Two helices against shikimate kinase: what each swap does at the interface

The binder covers a patch of shikimate kinase where acidic and basic side chains crowd together, edged by a few greasy and aromatic ones. The enzyme, here from a Chloroflexota bacterium, adds a phosphate to shikimate on the route to aromatic amino acids. The binder is a small protein of two helices joined by a loop. Nothing here was tested at the bench: the structures and the effects on binding are all a model's predictions.

The target's sequence: MEKPVTHVPYHNLILTGYMGLGRTAVGRIIAARLGVECLDLDTEIQLREKISPEEVRKVYGEGRLRGLEDELCREFSLRRSTVIIVGGQTLLETGNRERLLNSGFLLVLTCALNEILRRLHASQGARFHDPKARAAVLYQVRRERQIHQLPDLSTLDTTQLSVEEVAAASIQFWYDRETVNWKLDNIPSEG

The binder's starting sequence: MSKEEKERRIERYPEIILRQLDRLLRILLREPEEGPEIEIFWFKEGLRDVRRALREYREVLRE

Computed backbone of the complex, before any changes:
Amino acid sequence: MEKPVTHVPYHNLILTGYMGLGRTAVGRIIAARLGVECLDLDTEIQLREKISPEEVRKVYGEGRLRGLEDELCREFSLRRSTVIIVGGQTLLETGNRERLLNSGFLLVLTCALNEILRRLHASQGARFHDPKARAAVLYQVRRERQIHQLPDLSTLDTTQLSVEEVAAASIQFWYDRETVNWKLDNIPSEG
Amino acid sequence: MSKEEKERRIERYPEIILRQLDRLLRILLREPEEGPEIEIFWFKEGLRDVRRALREYREVLRE
């Protein structure tokens, strides 16, 4: 037999948190390397509504946005072997969180503030020197960090990692969690 | 649940269920040289998930 194709994890990988930029790229790299799909909740809302989730909230209200998030989390939680990108605010709703965590393993991507600012400066150039843009970043960081009120989070500090290194570490996390989960449920331990 | 939301779920859930059935077929079509117990385990997990998806679909239809 030739070398067999590497099995992908059965459960989903749920990526959340904030690293300044690159989270969607990380998810897409992981999916491409493993031959699985990548679904991003904000992207799906925008595809359905033709406007961003923030515009949905402003134009149609918080209730409409929460309904879309509930609908999509129900759909995403039925998938398997899929990279799911979702914001921390979505996961603060208990129903959304429970459905997604029943489908897979959560990894919170973190990054030191000074590195977030460096990444955004490198990407946006002179525009990033605007004090209003920097204040908006600080607001976004605080919003995304609210996820840490939840217990027992698995985190990956991306501060000193490239997008490719984050993807590789996330893949390792995904396989490691699937291995532990399978052993606890199905393989008797040996002394 | 709104009437519009119900209509979207009725349209979407069959697509999701078909994707999960395709996944089960891929498990069955894999070359079985490594541990049939592990293959059967993942097939059973997939069947359980399809049944869950069908149960949720039936709930949507009842609303």

On the target, Asp70, Glu71, Arg74, Glu75 and Leu78 line one helix, and Trp182 sits on another. Loops supply Tyr10, His7, Arg79, Arg80 and Ser81. The binder's first helix lays Arg8, Arg9 and Arg19 near the acids, with Tyr13 and Ile16 against Leu78. Its second helix sets Ile38, Phe41 and Trp42 against Trp182, while Asp49 pairs with Arg80. This is the first template. Each mutant is compared with the current template and replaces it only if predicted to bind better.

What does P32L do to affinity for the target? It lowers it, the model predicts, so the template stays. Pro32 sits in the binder's loop with no steady target contact. With Leu32 the model finds no placement it trusts, and the contacts don't explain the loss.

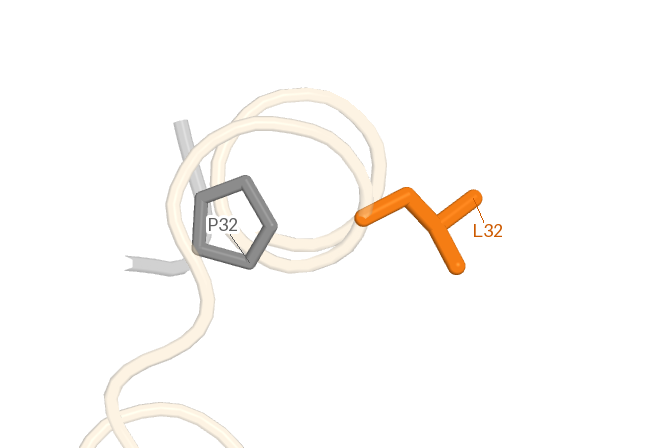
P32L with the mutant laid onto the earlier pose, old side chain gray and new one orange, with no target residue close enough to draw. Throughout, dashed lines are the polar contacts of just the one model drawn; the text counts only contacts that most of the models share.

If E31K, I38N and D49P were made together, would binding suffer? Yes, it is predicted to. Ile38 packs on the target's Trp182, and Asp49 hydrogen-bonds to Tyr10 and forms a salt bridge with Arg80; Glu31 has no steady contact. Proline cannot replace aspartate's charge, which may be part of the cost, but the mutant has no reliable pose and the swaps can't be separated. The template is kept.

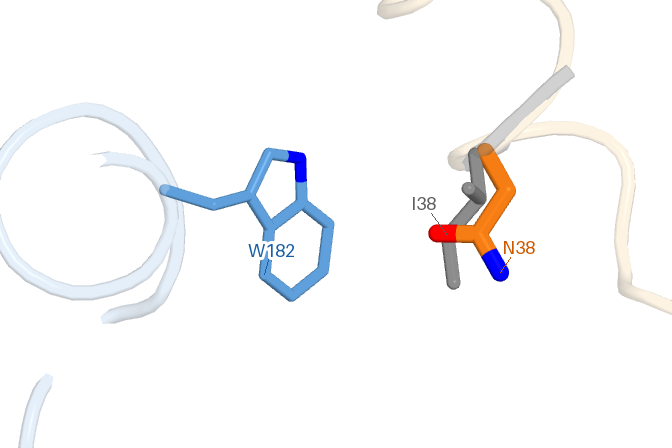
I38N with the mutant laid onto the earlier pose, beside the target's Trp182.

Good or bad for binding: F41Q? Neither, by prediction, so the template is unchanged. Phe41 packs on the target's Trp182 and Asn186. Gln41 still packs on Trp182 and adds a hydrogen bond to it, but loses Asn186. Nearby, Trp42 gains contacts with His7 and Glu178, while the backbone of Glu45 lets go of Tyr10. Gains and losses plausibly cancel.

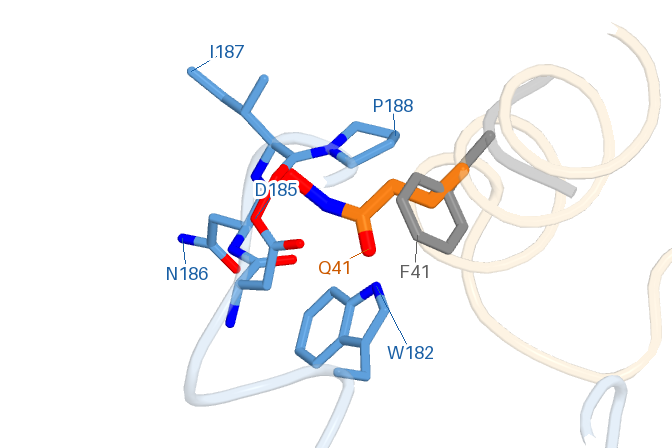
F41Q beside the target's Trp182, Asp185 and Asn186.

Do R23D, E45Q and A53M, made together, help or harm? They harm predicted binding, and the template holds. Arg23 packs on the target's Tyr10 and Arg80 and hydrogen-bonds to Ser81. Glu45 lies against Tyr10, and Ala53 against Leu78. Asp23 is much shorter than arginine and may not fill the same space. No dependable pose emerges, so the blame can't be divided.

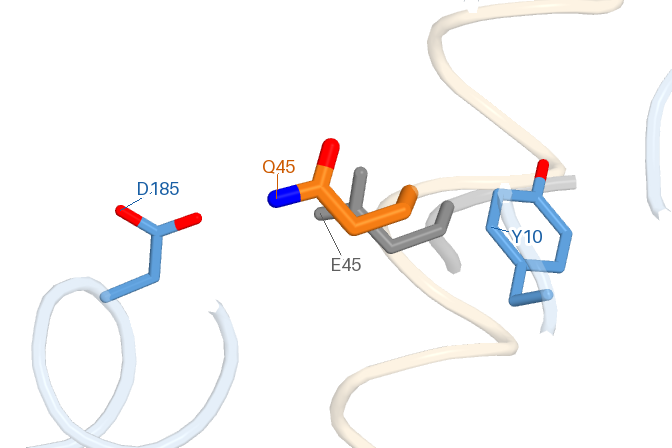
E45Q near the target's Tyr10 and Asp185.

Would you expect R23T, E31W and E33F to help this binder engage the target? No, the trio is predicted to hinder it, and the template stays. Only Arg23 has steady contacts to lose, with Tyr10, Arg80 and Ser81. Threonine is probably too small to cover them all. Trp31 and Phe33 put bulky aromatics in a loop that had no steady contact there, and the model can't place the result with confidence.

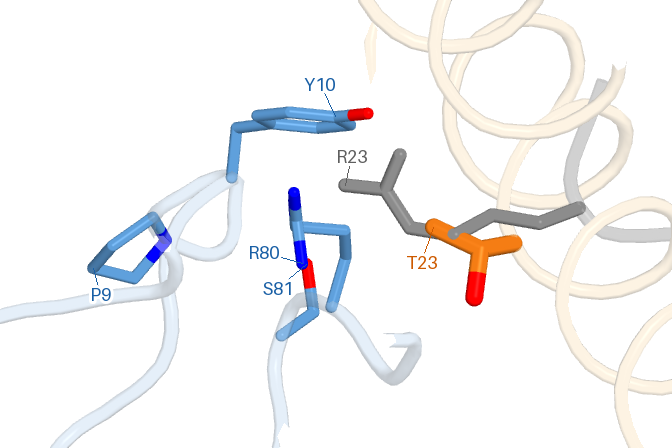
R23T near the target's Pro9, Tyr10, Arg80 and Ser81.

What does R23L do to affinity? It raises it, by a large predicted margin, and this mutant becomes the template. Leu23 gives up the hydrogen bond to Ser81 but packs on Ser81, Tyr10 and Arg80. Ala53 loses its touch on Leu78. Leucine probably suits the spot because it fills the space without bringing a positive charge up to Arg80.

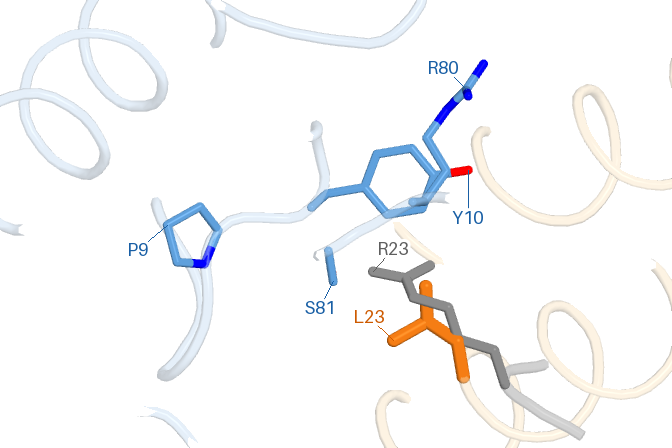
R23L against the target's Tyr10, Arg80 and Ser81.

If I16F, R19Y and I38V were made, would binding suffer? Yes, and badly, the model predicts; the template with Leu23 remains. Ile16 packs on the target's Glu75 and Leu78, Arg19 forms a salt bridge with Glu37, and Ile38 packs on Trp182. Tyrosine has no positive charge to offer Glu37, a likely part of the loss. The mutant's pose is too uncertain to say more.

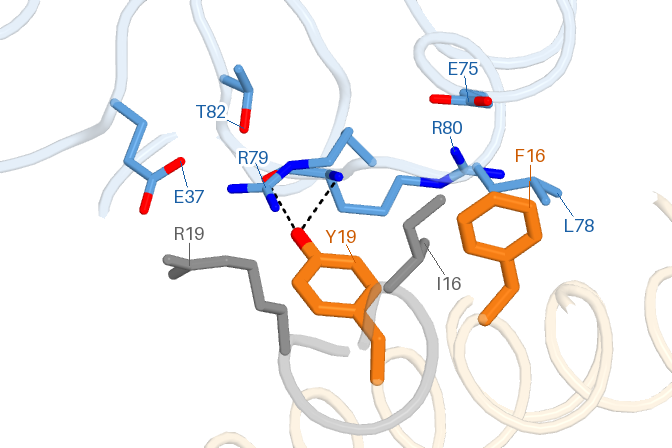
R19Y and I16F near the target's Glu37, Glu75, Leu78 and Arg79.

Good or bad: I27R, E45I and D49W? Bad, with a large predicted drop, so the template is kept. Ile27 and Glu45 only graze the target's Tyr10, while Asp49 hydrogen-bonds to Tyr10 and pairs with Arg80. Tryptophan can't supply that negative charge, which may matter here. With no trustworthy pose, the three can't be told apart.

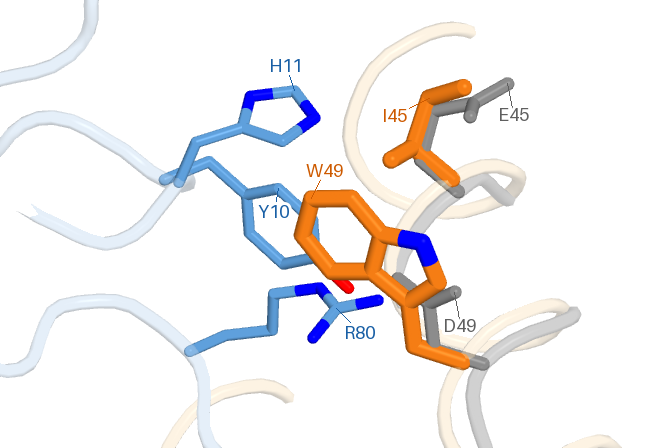
D49W and E45I with the mutant laid onto the earlier pose, near the target's Tyr10, His11 and Arg80.

Do E5R, R9N and R52Y help or harm? Neither, really: predicted binding is about the same, and the template stays. Glu5 sits close to the target's Asp70 and Glu71, like charge against like. Arg5 forms a salt bridge with Asp70 but comes near Arg74, which may offset the gain. Asn9 no longer crowds Arg74 and barely meets Glu71 and Glu75. Tyr52 moves from Arg80's neighborhood onto Leu78.

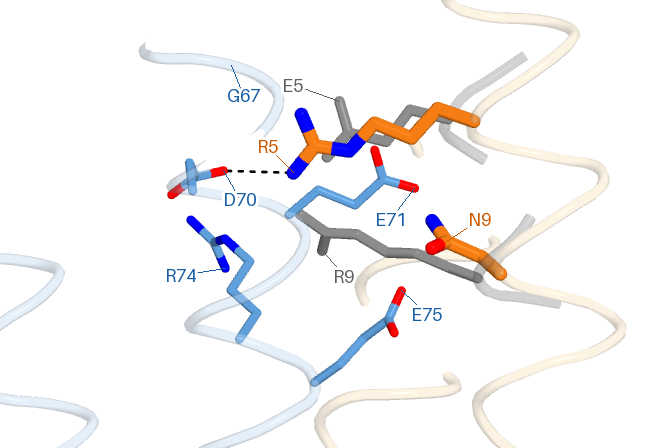
E5R and R9N near the target's Asp70, Glu71, Arg74 and Glu75.

Would you expect E5Q, Q20R and E56T to help? No, they should hinder engagement severely, by prediction, and the template is unchanged. Gln20 packs on the target's Arg79 and Arg80 and hydrogen-bonds to the backbone of Arg80. Arg20 would put a third positive charge there, a likely source of repulsion. Glu5 lies near Asp70 and Glu71, and Glu56 only brushes Leu78. The mutant gets no firm pose.

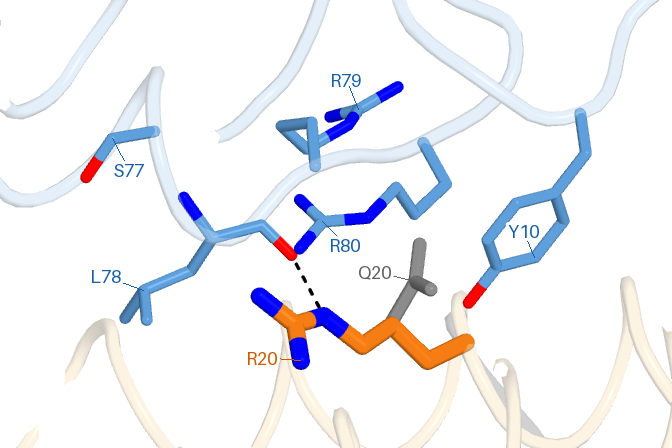
Q20R near the target's Tyr10, Leu78, Arg79 and Arg80.

What do R30G, I38M and F41Y do to affinity? They lower it, the model predicts, so the template holds. Gly30 keeps only a trace of Arg30's packing on the target's His7. Met38 stays on Trp182 and reaches Val5 too, while Tyr41 keeps Trp182 and Asn186 but leaves Asp185. Glu34 picks up Val5. These modest changes don't clearly explain the loss.

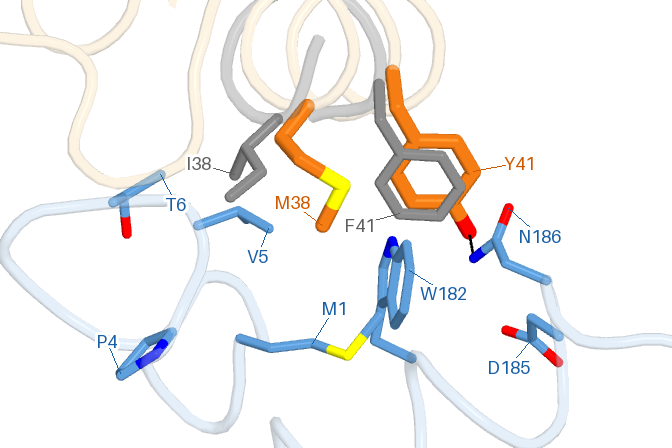
F41Y and I38M near the target's Val5, Trp182, Asp185 and Asn186.

If Q20Y, E33Q and R52N were made, would binding suffer? Yes, predicted binding drops, and the template stays. Tyr20 now hydrogen-bonds to the backbone of the target's Leu78 instead of Arg80's, and packs on both residues. Gln33 and Asn52 have no steady contact. The whole binder shifts, and Glu5 moves away from Asp70 and Glu71. Tyrosine's extra bulk may drive the shift, though the other swaps could contribute.

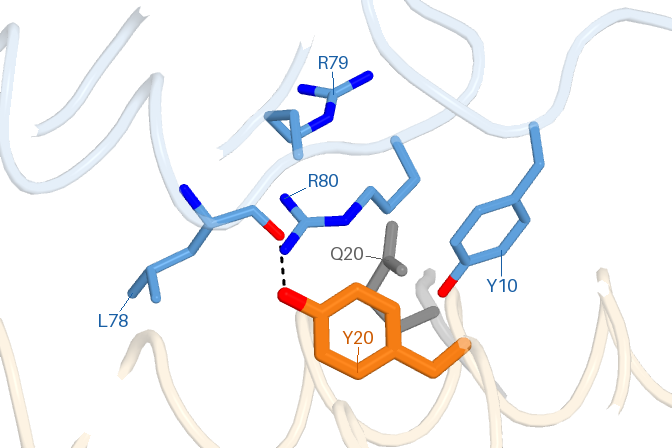
Q20Y near the target's Tyr10, Leu78, Arg79 and Arg80.

Good or bad: R9N, E34A and D49A? Bad, by a wide predicted margin; the template is kept. Arg9 sits near the target's Arg74, Glu34 barely meets Met1, and Asp49 holds Tyr10 and Arg80. Alanine can neither pair with Arg80 nor hydrogen-bond through its side chain, a plausible share of the damage. The model commits to no pose, so that remains a guess.

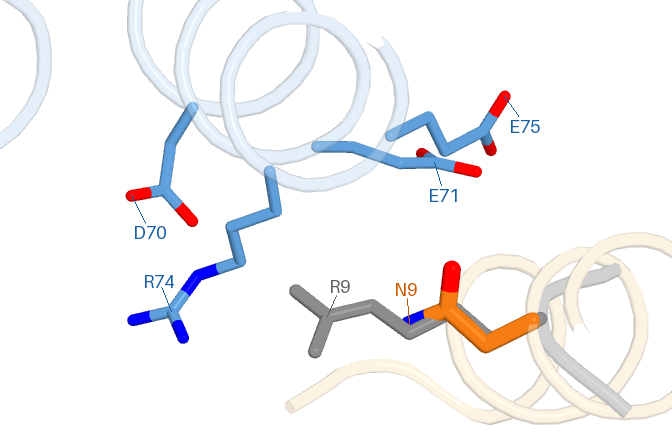
R9N with the mutant laid onto the earlier pose, near the target's Asp70, Glu71, Arg74 and Glu75.

Do R19K, L25E and F41Q help or harm? They help: predicted binding improves, and this mutant is the new template. Lys19 keeps the positive charge and the salt bridge with the target's Glu37, and packs on Arg79. Gln41 stays on Trp182 and hydrogen-bonds to Asp185, but leaves Asn186. Residue 25 touches nothing before or after. Retaining the charge at 19 probably preserves that anchor, but the gain belongs to the set.

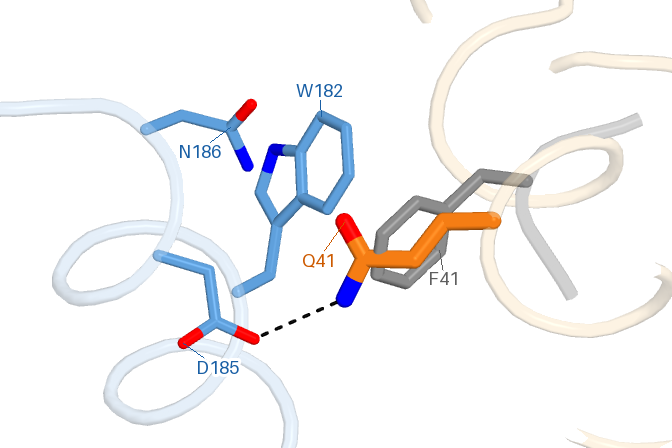
F41Q near the target's Trp182, Asp185 and Asn186.

Would you expect Y13W, E45N and E56I to help? No, they should hinder engagement greatly, the model predicts, and the template stays. The binder settles in a different pose. Trp13 leaves the target's Leu78 for Trp182 and Ile187. Asn45 trades Tyr10 and His11 for Ser154 and the backbone of Thr155, and Ile56 has no steady contact. Tryptophan's larger size may not suit the old spot, but no single swap can be blamed.

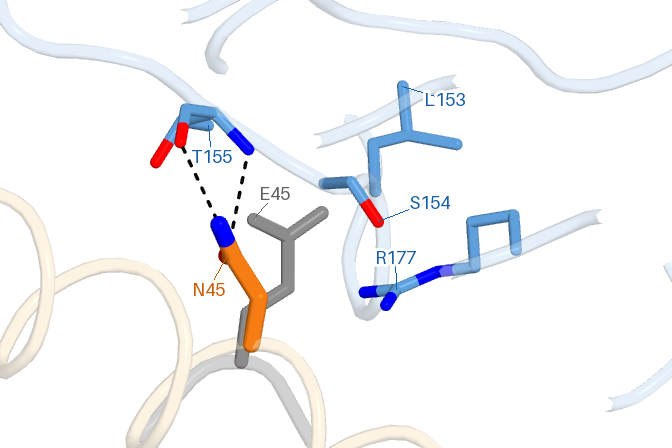
E45N with the old binder laid onto the new pose, near the target's Ser154 and Thr155.

What do R9Y, R12Q and E33Q do to affinity? They lower it sharply, by prediction, so the template remains. Arg12 forms a salt bridge with the target's Glu75; Gln12 still packs there but has no charge to pair, a likely cost. Tyr9 barely touches Arg74. Gln33 gains a hydrogen bond to Thr6, and Glu5 loses its contact with Glu71.

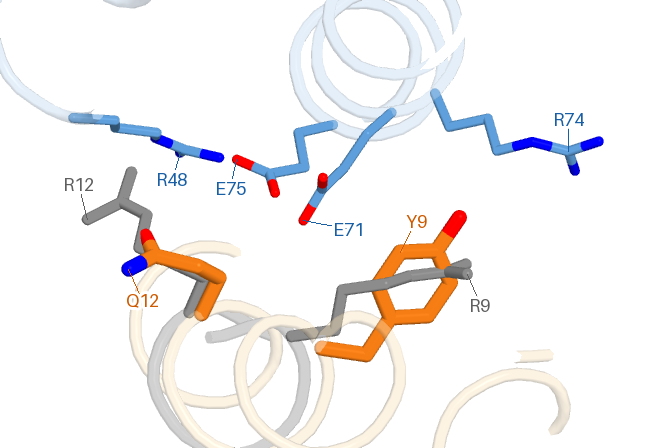
R12Q and R9Y near the target's Arg48, Glu71, Arg74 and Glu75.

If P32L, E34Y and I38M were made, would binding suffer? No, it is predicted to improve, and this mutant becomes the template. Leu32 packs on the target's Val8 and hydrogen-bonds to it, backbone to backbone. Tyr34, where glutamate had no steady contact, packs on His7, Val8 and Pro9. Met38 stays on Trp182. An aromatic ring probably suits that loop, though the three swaps share the credit.

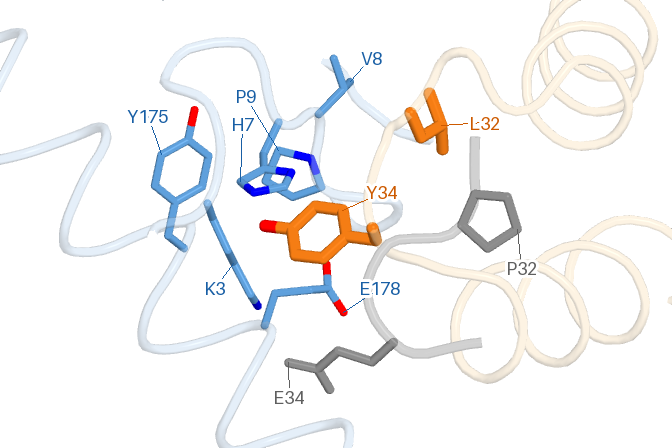
E34Y and P32L with the old binder laid onto the new pose, near the target's His7, Val8 and Pro9.

That last mutant is the best design overall, predicted to bind far better than the start. It carries R19K, R23L, L25E, P32L, E34Y, I38M and F41Q.

The final binder's sequence: MSKEEKERRIERYPEIILKQLDLLERILLRELEYGPEMEIQWFKEGLRDVRRALREYREVLRE

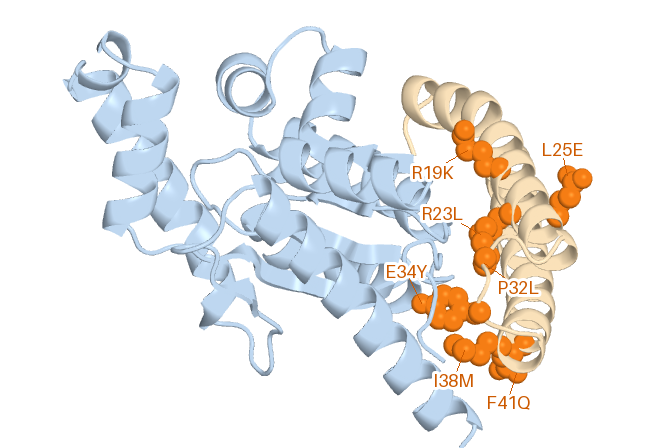
The whole final complex, target pale blue and binder pale orange, with the side chains that differ from the start as orange spheres.

So what does this target want from a binder? The clearest prediction concerns position 23, beside Tyr10, Arg80 and Ser81: a mid-sized greasy side chain. Leucine wins there alone, while aspartate and threonine appear only in losing sets.

At 19, the predictions favor a positive charge facing Glu37: lysine sits in a winning set, tyrosine in a losing one. Position 12 probably wants one too, facing Glu75. Position 49 should likely stay aspartate, for Tyr10 and Arg80, since proline, tryptophan and alanine all came in losing sets. At 20, glutamine looks safest beside Arg79 and Arg80; arginine and tyrosine both came with losses.

Against Trp182, position 41 tolerates glutamine as well as phenylalanine. Methionine at 38 appears in one losing and one winning set, so its own value is open. Near His7, Val8 and Pro9, tyrosine at 34 looks promising. Leucine at 32 is predicted to hurt alone in the starting design, yet belongs to a winning set later, so it seems to depend on its surroundings.

What to avoid, as far as the predictions go: extra positive charge beside Arg79 and Arg80, loss of the charges that pair with Glu37 and Arg80, and bulkier aromatics at 13 or 20, where the binder moved in the model. Most of these warnings rest on swaps made together, so each deserves a test on its own.